The target, an ArsA HSP20-like domain-containing protein from Thermoprotei: MYQIERIEKHQYEDIYTLSLSENKTKISVEIPAVLFEDLDIDPLKVSKAEVLVSGEKPDLELWDVVLRATVFDIKKEDDIETIYASAGGLQIRIRNPKSRELMKSEKIYIALKFKTRKA

The starting design, a 67-residue minibinder: MSVEELVGRLRKQQLKNIFGEPVDEEEVEELYEELLEIAEEENDEELKIEVKGMYYNFKKDGIIHVR

The site was a stretch of target strands and loops, mixing hydrophobic side chains with charged ones. The binder's first helix lay near target I15 and G89, its third helix crossed target F72 and Y84, and a loop led into a short strand paired with the target backbone at V66. All the structures and binding outcomes here came from computation, and none was measured. Residues belong to the binder unless marked as the target's, and the baseline is the best design so far.

Trial 1 made the swaps L15->I/K52->M/Y56->W/F58->M. L15 had rested on target I15 and K52 on target F72, while Y56 grazed target G88 and F58 had no consistent partner. The set was predicted to diminish binding. The variant could not be placed reliably on the target, so no contacts were available to explain why.

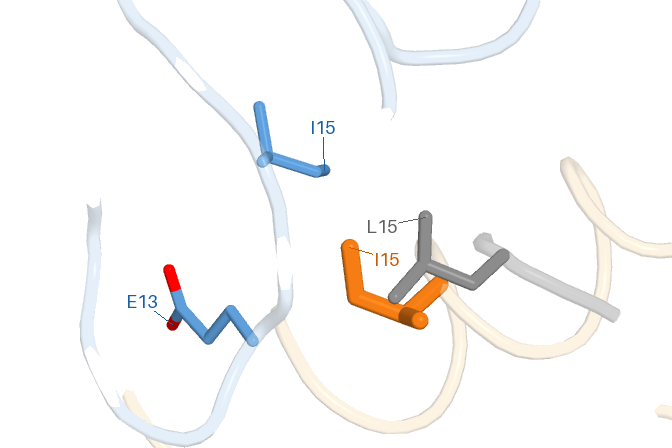
L15->I near target E13 and I15, with the old side chain gray, the new one orange and target residues blue. Throughout, dashed lines are the polar contacts of just the one model drawn; the description keeps to bonds found in a majority of the models.

Trial 2 tested I64->V/R67->Y in the binder's tail. I64 had packed against target L60, V66, R68 and Y109, and R67 against target D64. A weaker binder was expected. Both positions kept their backbone hydrogen bonds, but V64 packed only on target V66, and Y67 no longer lay against target D64. Valine was probably too short to cover its patch, though the tyrosine may have contributed.

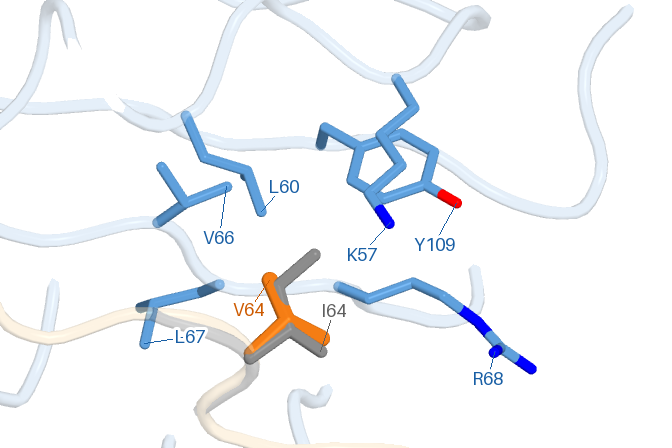
I64->V among target L60, V66, R68 and Y109.

In trial 3, the swaps were E50->R/Y56->I. E50, in the third helix, had hydrogen-bonded through its backbone to target Q91, and Y56, in the following loop, had only brushed target G88. This pair was predicted to boost binding and became the baseline. R50 kept the hydrogen bond, packed on target Q91 and formed a salt bridge with target E13. I56 settled on target F72, which K52 left. Either the charge reversal near an acidic residue or the hydrophobic contact with the ring could have helped.

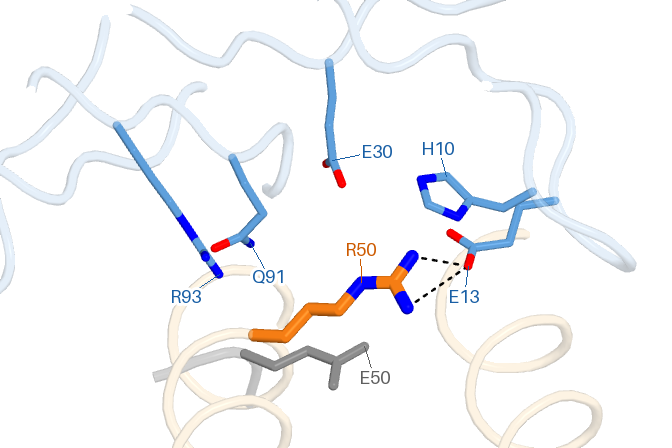
E50->R with target E13, E30, Q91 and R93.

Trial 4 combined K12->V/I64->E. K12, in the first helix, had no regular contact, whereas I64 covered the patch around target L60 and Y109. Predicted binding was essentially unchanged, and the baseline stayed. V12 found no partner. E64 still packed on target L60, V66 and Y109 and added a salt bridge to target K57, which may have offset the loss of I63's contacts with target P32 and L90.

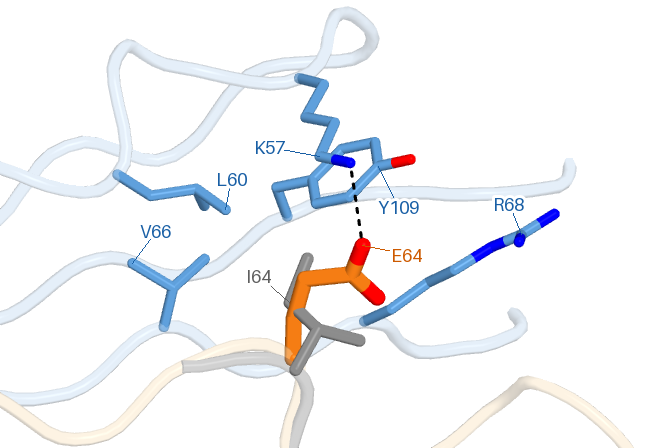
I64->E beside target K57, L60, V66 and Y109.

Trial 5 introduced R11->A/E45->W. R11 had packed on target E13 and I15, formed salt bridges with target E13 and E30, and hydrogen-bonded to the target G89 backbone. E45 had paired with target K75. The variant was expected to be a weaker binder. A11 touched only target E13, and W45 traded its salt bridge for packing on target K75 and Y84. Alanine's short reach was a likely cost, although the swaps were not tested apart.

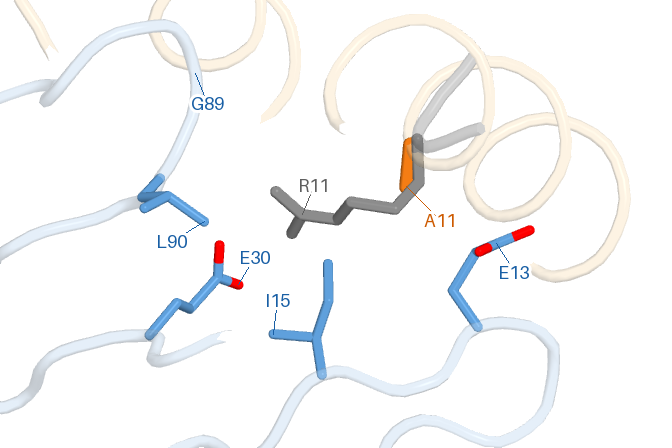
R11->A facing target E13, I15, E30 and G89.

For trial 6, the changes were I18->L/M54->L/K59->Y/K60->D. I18 had sat on target G88 and L90. M54 had skimmed target G89 and Q91, K60 had skimmed target R68, and K59 had no steady contact. Together they were predicted to boost binding, and all were carried forward. The contacts hardly changed and left the gain unexplained, although an aspartate near target R68 may have been electrostatically preferable to lysine.

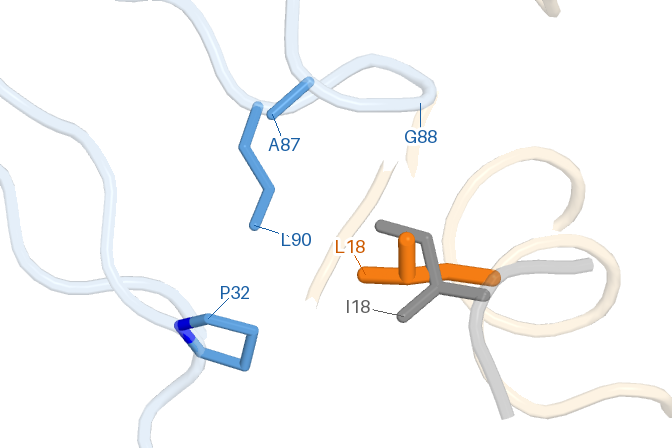
I18->L near target P32, G88 and L90.

Trial 7 applied R11->F/L54->S/D61->E/G62->V. R11 held its network around target E13 and E30, and L54 was marginal. In the loop, D61 had formed salt bridges with target R68 and K107 and hydrogen bonds with target T70, while G62 bonded to the target R68 backbone. The result was expected to be a much weaker binder. F11 packed only on target H10 and E13, S54 stayed marginal, and V62 pressed against target A87 and G88. E61 scarcely reached target R68, suggesting that the right charge was insufficient on a longer side chain.

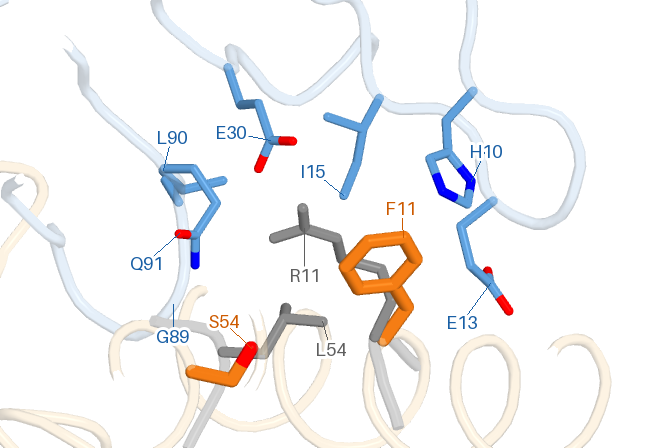
R11->F/L54->S with target H10, E13, E30, G89 and Q91.

Trial 8 joined R11->Y to K12->V/I64->E. R11 had paired with the target's glutamates, K12 had been free, and I64 had packed on target L60, V66 and Y109. This combination was predicted to diminish binding. Y11 lay against target H10, E13, I15 and E30, hydrogen-bonding to the last, and E64 again paired with target K57. The salt bridges from positions 11 and 50 disappeared, as did Q14's contacts with target G88, but these changes did not single out a cause.

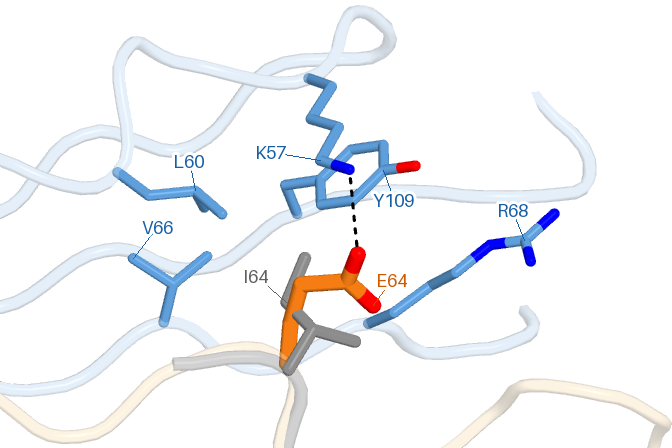
I64->E with target K57, L60, R68 and Y109.

Trial 9 tested L18->A/R50->E/G62->A/H65->Y. L18 had covered target G88 and L90, R50 had paired with target E13, and G62 had bonded to target R68. H65 had hydrogen-bonded to the backbones of target L60 and W63. Binding was predicted to diminish sharply. A18 lost contact, E50 lost the salt bridge, and A62 met target A87. Y65 packed more widely but gave up the bonds to target L60 and W63. The cost was probably spread across these sites.

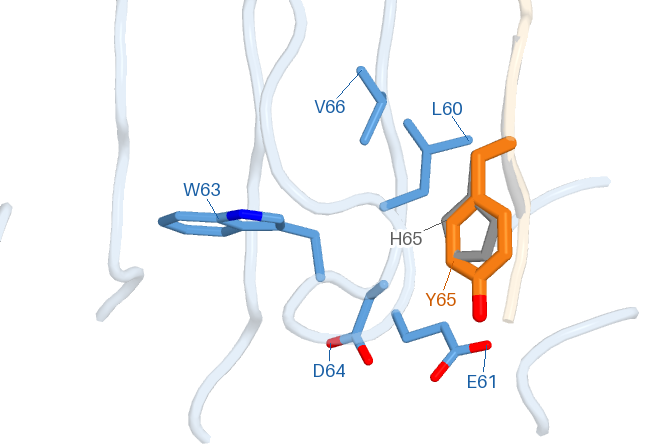
H65->Y alongside target L60, E61, W63 and V66.

In trial 10 came I49->P/G53->T/G62->S/H65->M. In the third helix, I49 had packed on target F72, K75 and Y84, and G53 had hydrogen-bonded to target S86. G62 and H65 had bonded to the target backbone. A far weaker binder was expected. P49 lost contact, plausibly because proline distorted the helix. T53 met target F72 and Q91 but lost the bond to target S86. S62 bonded to target G88 instead of R68, and M65 lacked histidine's bonds to target L60 and W63.

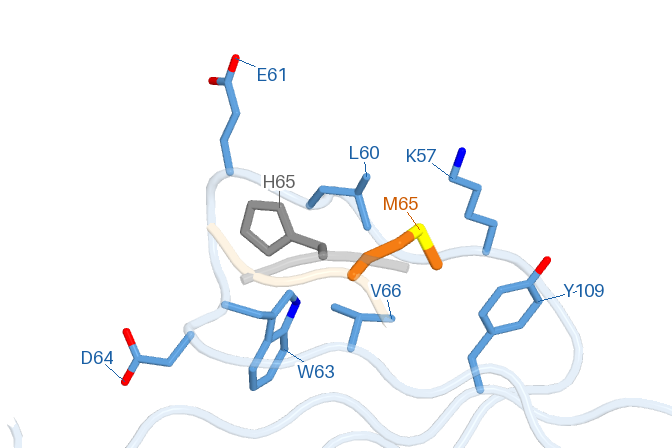
H65->M beside target L60, W63 and V66.

Trial 11 made the swaps R11->Y/Q14->V/E21->Q. R11 had engaged target E13, I15, E30 and G89, Q14 had lain on target G88 and G89 with a hydrogen bond to the former, and E21 had no fixed partner. The variant was expected to be a stronger binder and became the baseline. Y11 made the same contacts as in trial 8, V14 packed on target G89, and Q21 stayed free. K12 now reached target E13, which R50 released. Since Y11 had also appeared in a variant predicted to be weaker, its value probably depended on the accompanying swaps.

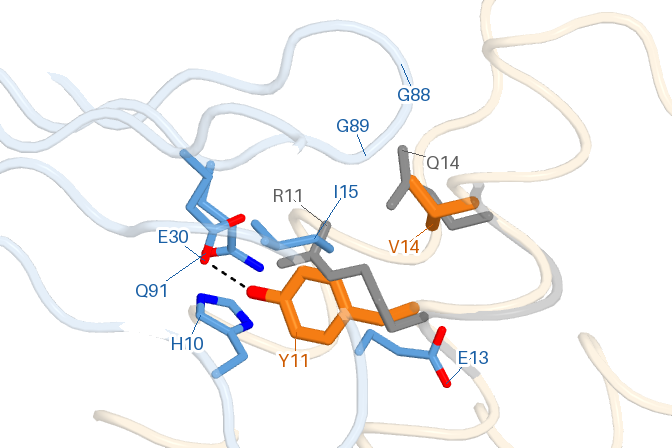
R11->Y/Q14->V with target H10, E13, I15, E30 and G89.

Trial 12 tried K12->E/L18->Q/E46->P/I56->M. K12 had rested on target E13, L18 on target G88 and L90, and I56 on target F72, while E46 paired with target R93. These swaps were predicted to diminish binding. M56 preserved its contact, but E12 and Q18 barely met the target and P46 lost its salt bridge. Like charges at target E13, lost hydrophobic cover and a helical proline were all plausible costs.

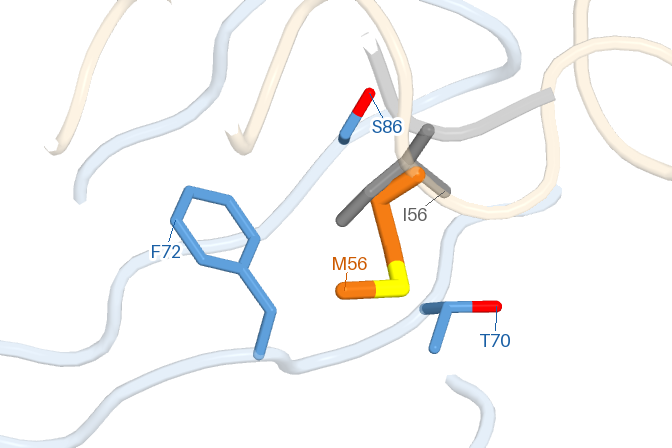
I56->M near target T70, F72 and S86.

Trial 13 consisted of L15->E/R50->S/V51->T/V66->L. L15 had packed on target I15 and P32, R50 on target Q91, and V66 on target L35 and L39. V51 had just grazed target Q91. The design was expected to bind more weakly. L66 added target D38, S50 exchanged its packing for a hydrogen bond to target R93, and T51 had no contact. E15 barely reached target D14 and I15, so placing a charge on a hydrophobic patch beside an aspartate may have hurt.

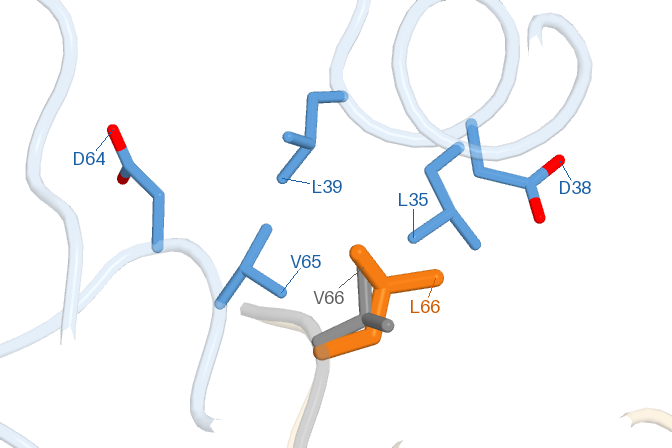
V66->L against target L35, D38 and L39.

Trial 14 paired L36->E/N57->M, in the second helix and the loop after the third. Neither original residue had touched the target consistently. The swaps were predicted to leave binding about the same and were not kept. E36 remained out of contact and M57 only brushed target G88 and G89, which probably explained the indifference.

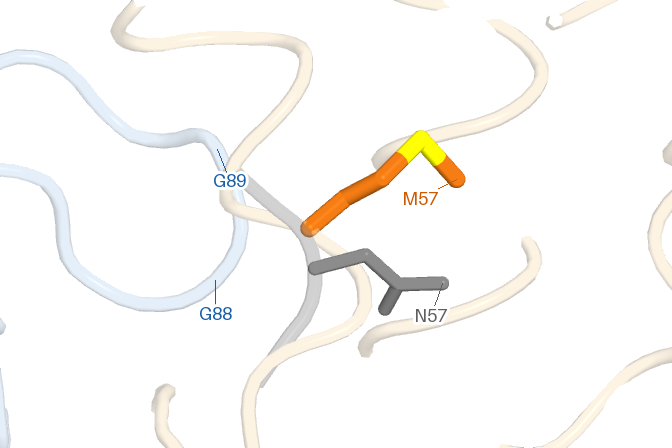
N57->M next to target G88 and G89.

Trial 15 introduced E5->Q/L15->Y/D60->E/D61->I. E5 had lain on target Y12 and L15 on target I15 and P32. D60 had paired with target R68, and D61 had engaged target R68, T70 and K107. This variant was expected to be a weaker binder. Q5 lost contact, Y15 kept only target I15, and E60 switched to target K107. I61 could supply neither salt bridges nor side-chain hydrogen bonds, a likely part of the decline.

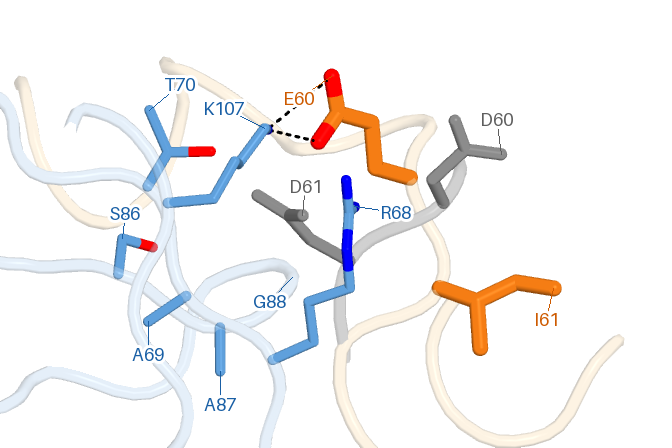
D60->E/D61->I facing target R68, T70 and K107.

Trial 16 tested E4->M/G53->L/D61->Y/R67->N. E4 had grazed target Y12, G53 had bonded to target S86, D61 had held its polar network, and R67 had formed a salt bridge with target D64. The set was predicted to diminish binding greatly. M4 remained marginal, while Y61 and N67 lost their salt bridges. L53 packed widely, including on target F72 and Y84, but I49 lost target F72 and K75, suggesting that the added bulk displaced the helix.

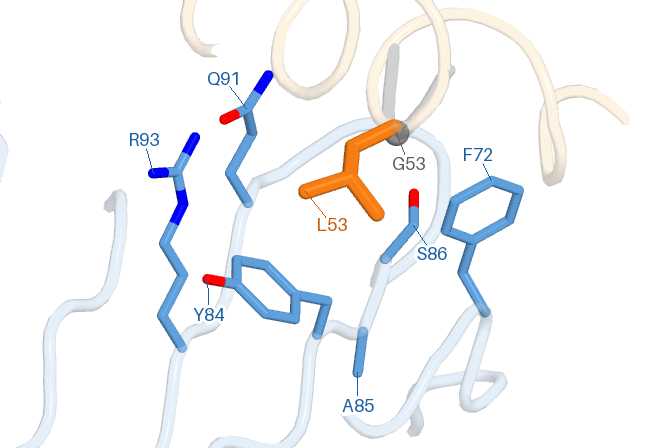
G53->L among target F72, Y84, S86 and Q91.

The best design overall came from trial 11 and included the swaps from trials 3 and 6. It had a confidently modelled interface and was expected to be a much stronger binder than the starting design.

Its sequence: MSVEELVGRLYKQVLKNLFGQPVDEEEVEELYEELLEIAEEENDEELKIRVKGLYINFYDDGIIHVR

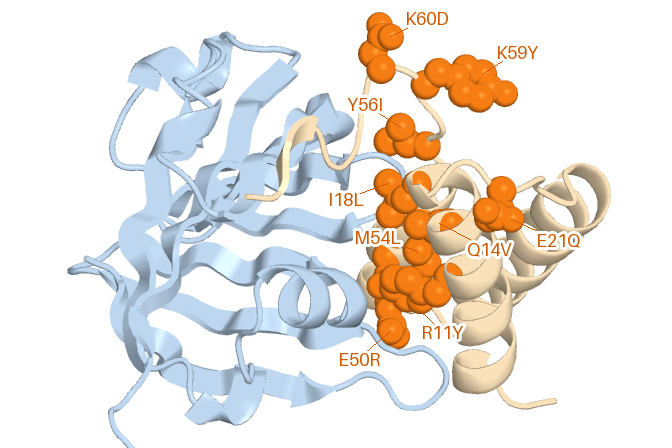
The final complex, with the target pale blue, the binder pale orange and side chains that differ from the start as orange spheres.

The predictions favored a binder that combined hydrophobic packing with precisely placed polar groups, though grouped swaps made each positional preference an inference. In the first helix, they favored a large residue at 11 that reached target I15 and E30, best tyrosine alongside V14 and K12. Hydrophobic L15, L18 and F19 covered target I15, P32, V34 and L90. I49 and I56 packed around target F72, R50 lay on target Q91, and acidic E45 and E46 met target K75 and R93.

In the loop and tail, the predictions favored aspartate at 61 for target R68, T70 and K107, histidine at 65 for the target backbone, and arginine at 67 for target D64. I63 and V66 supplied hydrophobic cover for target L35, and position 64 suited a side chain that reached target L60 and Y109. The changes to avoid were those that accompanied weaker predicted binding: replacing D61, enlarging G53 or G62, putting proline in the third helix, and making positions 15 or 18 small or polar.